# A helical minibinder against an SMI1/KNR4 family protein

The target, an SMI1/KNR4 family protein from Gammaproteobacteria: MVDIIDLKNRYDAIYGCEAVDERVVSNIEVQLGLTLPSDFKEISLFYSGGLLGGVSHHEIACIGDATNIVQETLTLRDAIGLQDNFIVIAEPSESLIVLNVAGNPSVIWCDAVEAKNLNSMNFANQPETWESYSDFFDYLIVEEEDE

The starting binder, 70 residues long: MSKRRKQRKALRGLEKQLYSVGEEIGITRQEVQEFKEHMADLLSEEDVKRLKDEENAKEVLREWKRRRSR

Here is the predicted structure of the unmutated complex.
């Protein structure tokens, strides 16, 4: 299991602490109708989204000028009927990264054209997956450190 | 800290401004997302300096969008 305190120290060394207000985290859960995984919430105490690991992540927020996980998730729910257990956390070029709060796996990075296959988990092109959000975050930090 | 990390850190400090500037010149939020990802690897110190000024940032975004369409 990845040590989240270690992740915090490594993130802070690169960018500095960018905590999300716990009330915003609660509001995200209310607006999306789900419970966020504990590791995601722990990481939100020092990370609020934005550029990491070469990917522009949606802000961990409900509103604002930048893209955010609430608006982008609700947009995809409306557009393709994405199930309520998925959160859109990033949309890198021709790709989609979602957090699956039901787990197994917890993070899925698939081709954008595979988004319609998320509900069935029956992919033509197999996605990259991580067992936990903290494992995914470690992957992103490793990408930053390999510079 | 590598030059790339320094430039990415500076860009992260300007991200909210980029969305506001983009909206004024007809560049979508998704296009700003793409700009951030592409420029993270390509930014010069001069590019970062230009992005700090609103009118220069508009020019940088317009130039980037023109180059994508070629």
């Amino acid at each position: 299991m990845v040590d989240i305190i270690d992740l915090k120290n490594r993130y802070d060394a690169i960018y500095g602490c960018e905590a999300v207000d716990e009330r915003v985290v609660s509001n995200i859960e209310v607006q999306l109708g789900l419970t966020l995984p504990s590791d995601f919430k722990e990481i939100s105490l020092f990370y609020s989204g934005g550029l990491l690991g070469g990917v522009s992540h949606h802000e961990i927020a409900c509103i604002g000028d930048a893209t955010n996980i609430v608006q982008e998730t609700l947009t995809l729910r409306d557009a393709i009927g994405l199930q309520d257990n998925f959160i859109v956390i990033a949309e890198p070029s021709e790709s989609l990264i979602v957090l699956n709060v039901a787990g197994n796996p917890s993070v899925i990075w698939c081709d954008a054209v595979e988004a319609k296959n998320l509900n069935s988990m029956n992919f033509a092109n197999q996605p990259e997956t991580w067992e936990s959000y903290s494992d995914f975050f470690d992957y992103l930090i490793v990408e930053e450190e390999d510079e | 800290m590598s030059k790339r990390r320094k430039q990415r850190k500076a860009l992260r400090g300007l991200e909210k401004q980029l969305y506001s500037v983009g909206e004024e010149i007809g560049i979508t939020r998704q296009e700003v997302q793409e700009f951030k990802e592409h420029m993270a690897d390509l930014l010069s110190e001069e590019d970062v300096k230009r992005l700090k000024d609103e009118e220069n940032a508009k020019e940088v975004l317009r130039e980037w969008k023109r180059r994508r369409s070629r």

The site combined helical and loop surfaces. Binder helix 1 faced the target's Tyr15, Glu18 and acidic C-terminal residues, while helix 2 lay against the loops bearing Ser56 and Thr67. Both approached target Leu51.

All structures here were computed, and every verdict on binding came from a prediction about the interface, not from a measurement. Each step modified the incumbent, the best design so far, and was compared with it.

## The beginning of helix 1

The first step combined K3R and K9H. Binder Lys3 had no lasting contact with the target, and Lys9 rested against target Tyr15. Predicted binding was sharply reduced. The variant could not be placed reliably on the target, and the loss could not be assigned to either change alone.

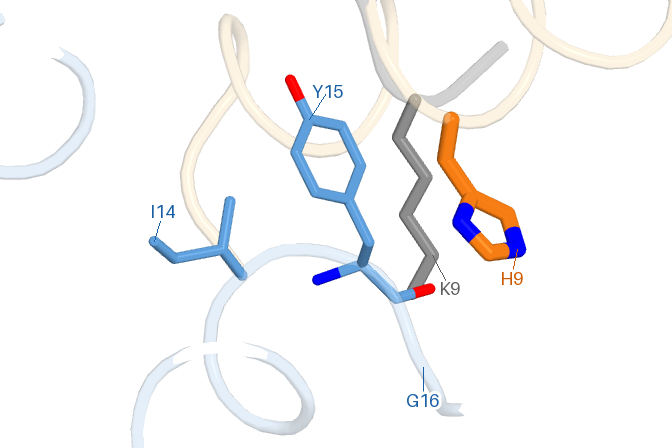
K9H beside target Ile14, Tyr15 and Gly16, with the old side chain gray, the new one orange and target residues blue. Here and below, any dashes link polar atoms that lie close in one sampled model; the text counts only contacts that most of the models share.

## Helix 2 and the target loops

Q33T shortened a glutamine that packed against target Ser56 and Thr67 and hydrogen-bonded to both. The calculation disfavored it and gave no dependable bound structure. Threonine probably lacked the reach to bridge the two loops, and its branched side chain also suits helices poorly.

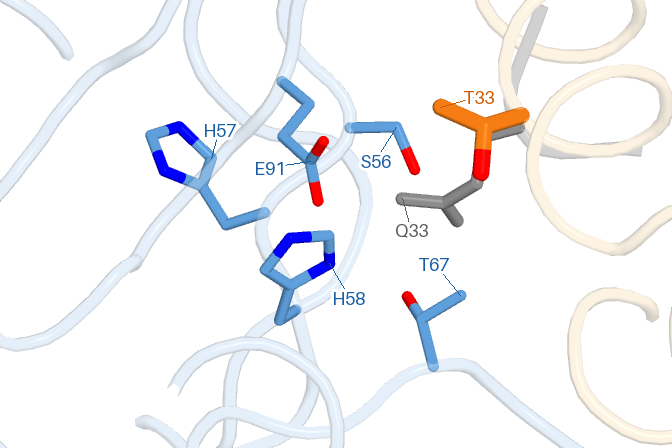
Q33T with target Ser56, His58 and Thr67.

E37W replaced a glutamate that lay on target Val55 and Ser56 and hydrogen-bonded to the Ser56 backbone. It came out far behind in the prediction, with its placement uncertain. A bulky indole may have been hard to accommodate there, and it could not accept a hydrogen bond as the carboxylate could.

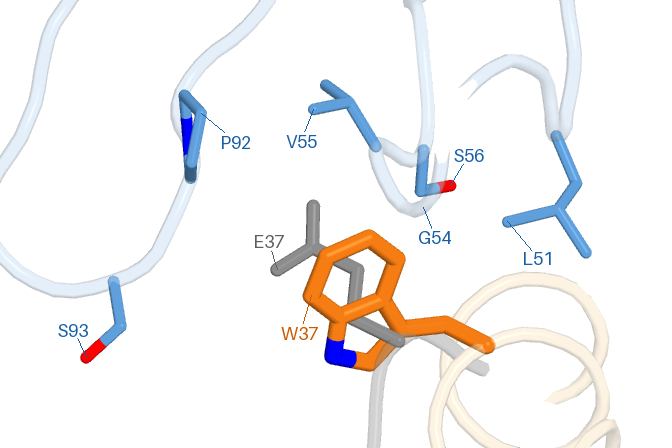
E37W with target Val55, Ser56 and Pro92.

R29K and A40Q were made together. Binder Arg29 had packed on target Thr67 and hydrogen-bonded to Gln71 and the Gly64 and Asp65 backbone, while Ala40 touched Leu51. Predicted affinity rose, and the pair entered the incumbent. Lys29 gave up Gln71 but bonded to the backbone from Gly64 through Ala66. Gln40 retained Leu51 and reached Gly54, packing against it and bonding to its backbone. Either could have helped, since exposed loop backbone offers partners for long polar side chains.

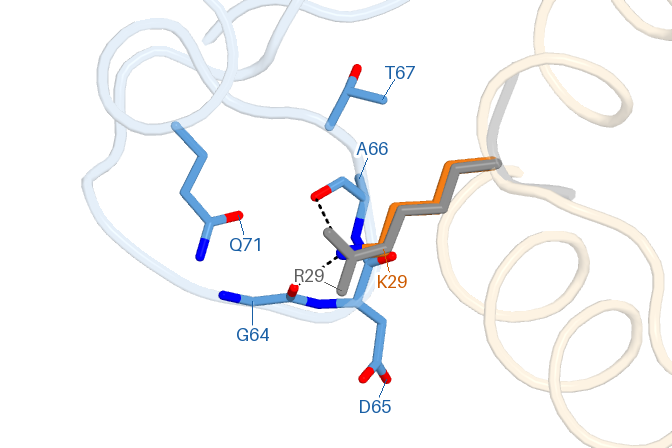
R29K with target Gly64, Asp65, Ala66, Thr67 and Gln71.

The next step paired Q33M with E37K. In the incumbent, Gln33 hydrogen-bonded to target His58, Thr67 and the Ser56 backbone; Glu37 bonded to that backbone too and packed on Val55, Ser56 and Pro92. The combination was predicted to be severely damaging. No trustworthy complex emerged, plausibly because neither replacement could reproduce the hydrogen bonding around Ser56.

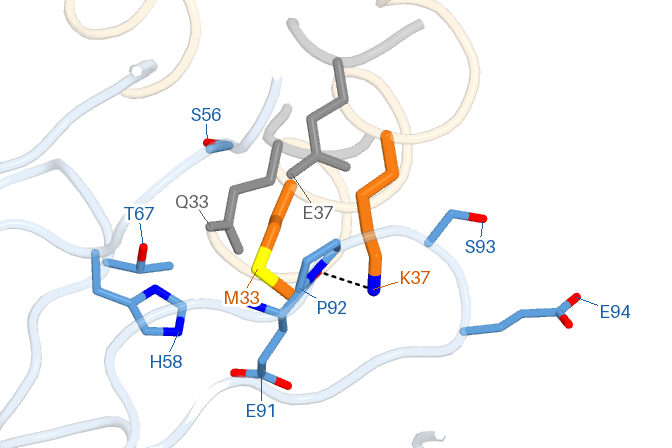
Q33M and E37K with target Ser56, His58, Thr67 and Pro92.

## The Tyr15 and Leu51 surface

R12L came with Q40N. Binder Arg12 formed a salt bridge with target Glu18, hydrogen-bonded to Tyr11 and the Gly49 and Leu51 backbone, and packed on Tyr15 and Leu51. Gln40 touched Leu51 and Gly54. Predicted affinity fell steeply, and the binding mode was unresolved. Leucine offered neither charge nor side-chain hydrogen bonds, and asparagine may have fallen short of Gly54.

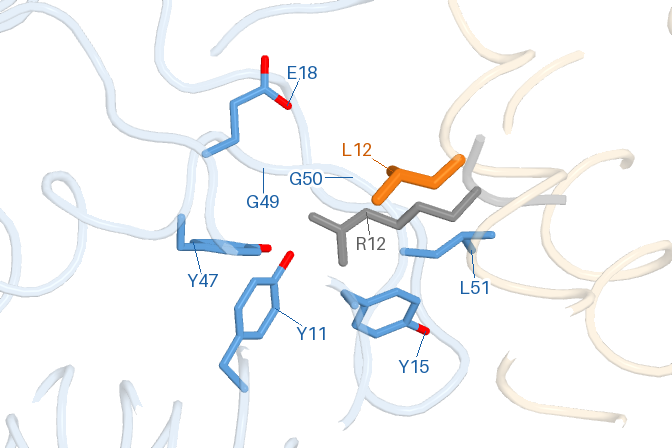
R12L with target Tyr11, Tyr15, Glu18, Gly49 and Leu51.

R8N and R12F removed Arg8, which formed salt bridges with target Glu143 and Glu144, and Arg12, the partner of Glu18. The calculation strongly disfavored this variant and could not position it with confidence. Losing positive charge opposite both acidic patches was a likely cause.

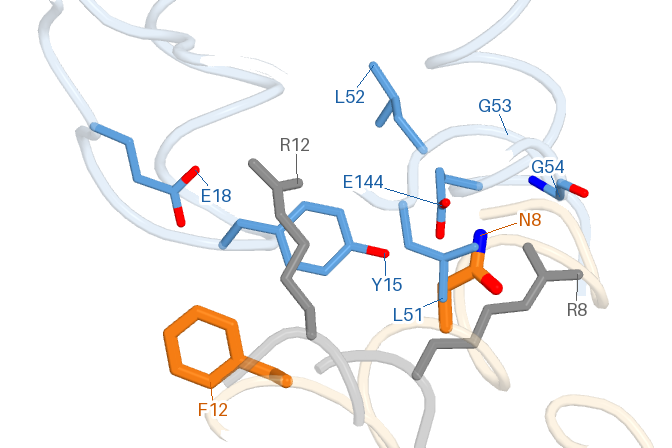
R12F and R8N, laid onto the earlier design's pose, with target Tyr15, Glu18, Leu51 and Glu144.

## Around Thr67

Q33K exchanged the glutamine linking target Ser56, His58 and Thr67 for lysine. It came out behind in the prediction. Lys33 still packed on those residues, but hydrogen-bonded to the Glu91 backbone instead. Together with the threonine result, this suggested that the position needed both length and an amide able to donate and accept hydrogen bonds.

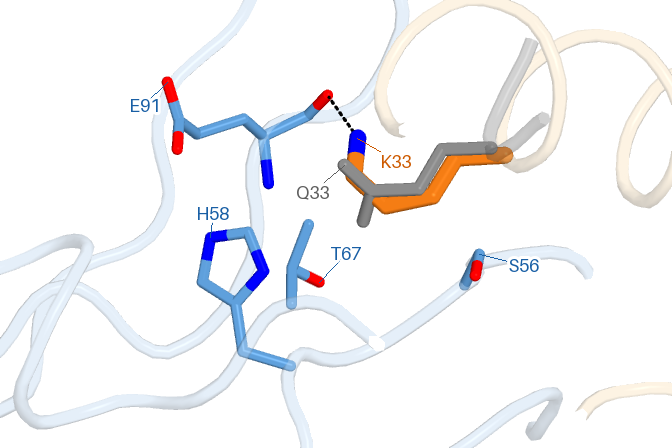
Q33K with target Ser56, His58, Thr67 and Glu91.

L11V and Y19N shrank two binder side chains: Leu11, against target Leu51, and Tyr19, against Asp65 and Ala66. Predicted binding was reduced. Both replacements kept the same neighbors, though perhaps with less surface buried. Elsewhere, binder Arg4 lost its bond to the target's Glu143 backbone and Arg5 its salt bridge to Glu147.

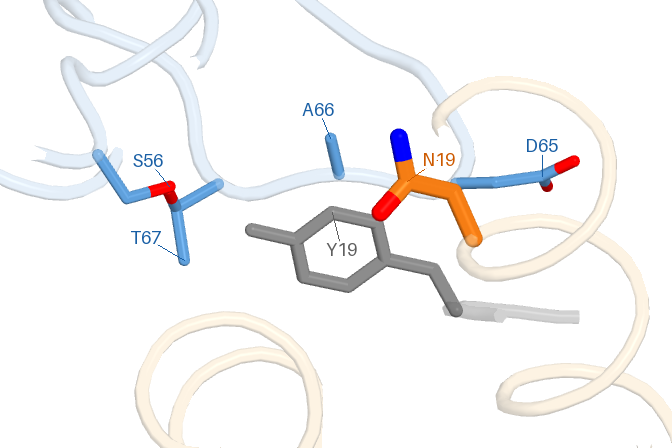
Y19N with target Asp65, Ala66 and Thr67.

## Helix 1 at Tyr15

K9H was then made alone, again replacing the lysine on target Tyr15. Predicted affinity fell. His9 kept that packing and even added a hydrogen bond to the Ile14 backbone, so local contacts did not explain the result. Binder Arg4 lost backbone bonds to target Glu143 and Asp146, and reduced positive charge may also have mattered against this acidic protein.

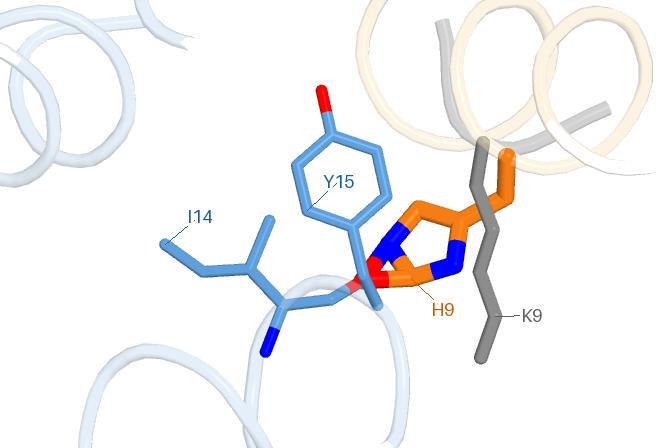
K9H with target Ile14 and Tyr15.

R12Q and E37M altered the arginine paired with target Glu18 and the glutamate bonded to the Ser56 backbone. The step was predicted to be damaging. Gln12 retained Tyr11 and Tyr15 and reached the Gly16 backbone, but lost Glu18, Gly49 and Leu51. Met37 preserved the packing without the hydrogen bond. Packing apparently did not compensate for the missing polar interactions, although the two changes were not separated.

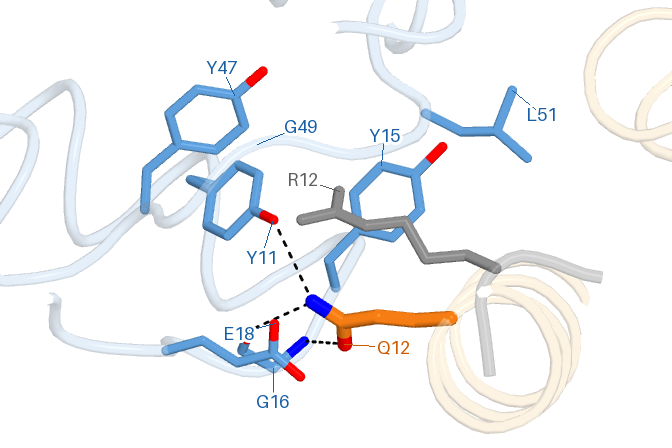
R12Q with target Tyr11, Tyr15, Gly16, Glu18 and Leu51.

## The Glu72 edge and the acidic tail

Q30Y replaced a helix 2 glutamine that had no persistent target contact. The calculation favored it, and it was carried forward. Tyr30 packed on target Thr67 and Glu72 and hydrogen-bonded to Glu72. Its ring and hydroxyl seemed to extend the interface enough to outweigh neighboring Lys29's loss of bonds to the Gly64 and Asp65 backbone.

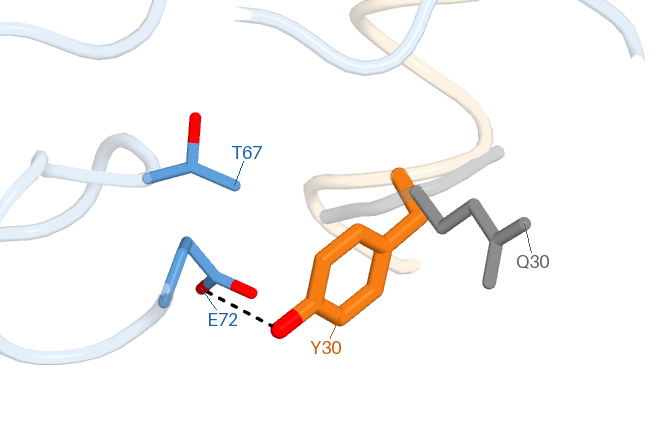
Q30Y with target Thr67 and Glu72.

R8M and Y30N changed the arginine bridging target Glu143 and Glu144 and the tyrosine on Thr67 and Glu72. Predicted binding was greatly reduced, with no reliable bound arrangement. Methionine could form no salt bridge, and asparagine probably covered less surface than the ring, but their individual costs remained unknown.

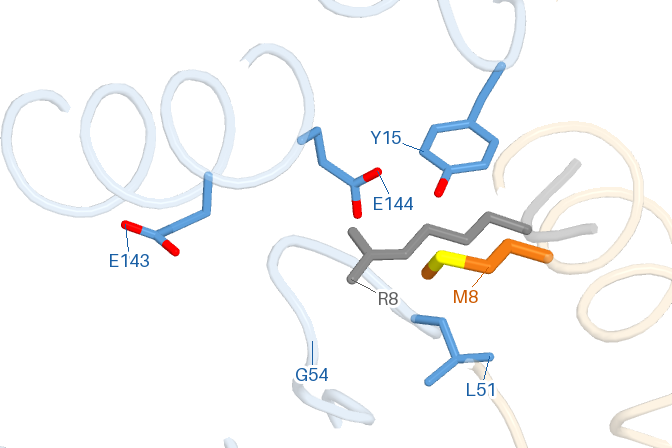
R8M with target Tyr15, Leu51, Glu143 and Glu144.

K29R restored the original arginine in place of a lysine that now only packed on target Thr67. It came out behind in the prediction. Arg29 made the same contact and recovered none of its former hydrogen bonds. Lysine was thus preferred alongside Tyr30, for reasons the contacts did not reveal.

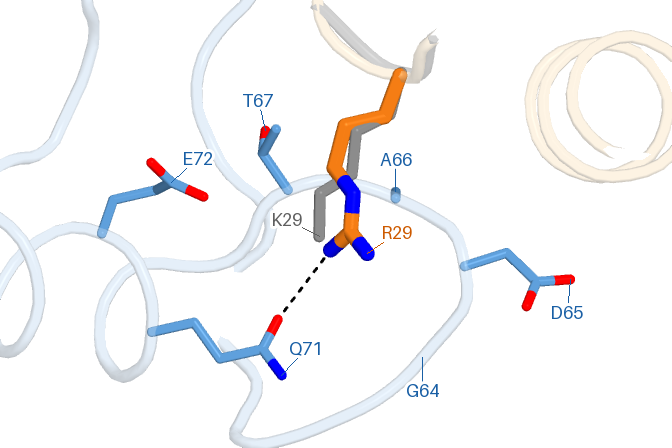
K29R with target Gly64, Asp65, Thr67 and Gln71.

## The middle of helix 1 and outlying positions

R12K was combined with E15Q. Arg12 engaged target Tyr11, Tyr15, Glu18 and the Gly49 and Leu51 backbone. Binder Glu15 packed on Leu51 and bonded to its backbone, but lay near target Glu59. The pair was predicted to be advantageous and joined the incumbent. Lys12 preserved the arginine's interactions and also packed on Leu51, while Gln15 kept the backbone bond without the negative charge. Relief of repulsion from Glu59 was a plausible contribution, though neither change was tested alone.

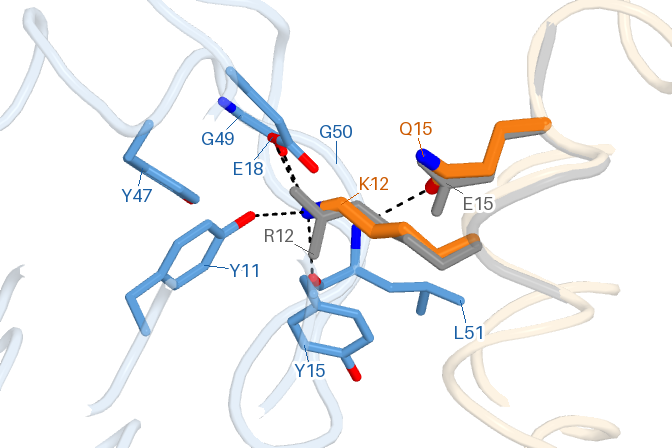
R12K and E15Q with target Tyr11, Tyr15, Glu18, Gly49 and Leu51.

A10I and S69N involved binder residues in helices 1 and 4 that made no regular target contact. Predicted binding was essentially unchanged, and the incumbent stayed. Neither replacement engaged the target, which probably explained why they were tolerated.

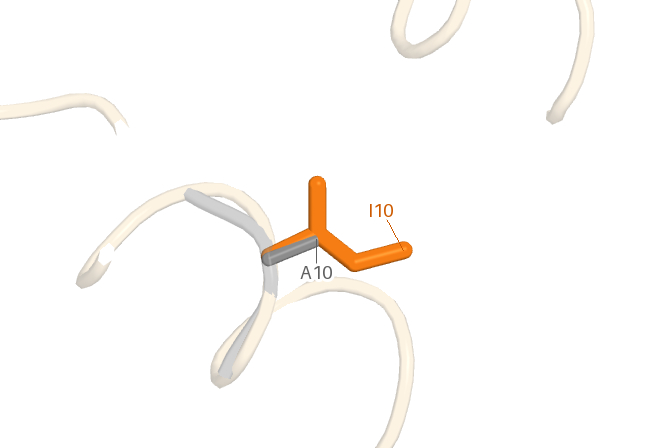
A10I, with no target residue close enough to be drawn.

## The whole interface

The best design carried R12K, E15Q, R29K, Q30Y and A40Q. It came out far ahead of the start in the prediction, with a confidently modelled interface.

Its sequence: MSKRRKQRKALKGLQKQLYSVGEEIGITKYEVQEFKEHMQDLLSEEDVKRLKDEENAKEVLREWKRRRSR

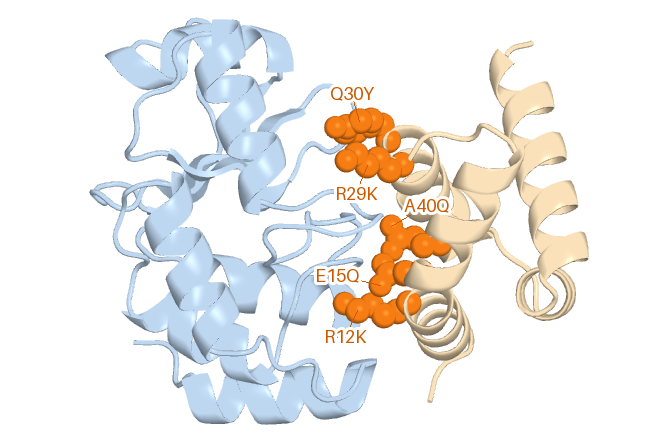
The final complex, with the target pale blue, the binder pale orange and side chains that differ from the start as orange spheres.

On helix 1, the predictions favored positive charge facing the target's acidic patches: Arg4 and Arg8 at the tail, and a long basic residue at position 12 to reach Glu18 and the loop backbone. Lysine was preferred to histidine at position 9, and the best design had neutral Gln15 bonded to target Leu51. Leu11 and Tyr19 supplied packing that was better left full-sized, at least as a pair.

On helix 2, the predictions favored Lys29 and Tyr30 over target Thr67, with the tyrosine reaching Glu72, and long hydrogen-bonding side chains along the loops: Gln33 and Glu37 at Ser56, and Gln40 at Gly54. They argued against shortening Gln33 or making it basic, putting a bulky ring at position 37, or adopting combinations that neutralized position 8 or 12 or traded these polar contacts for hydrophobic packing alone.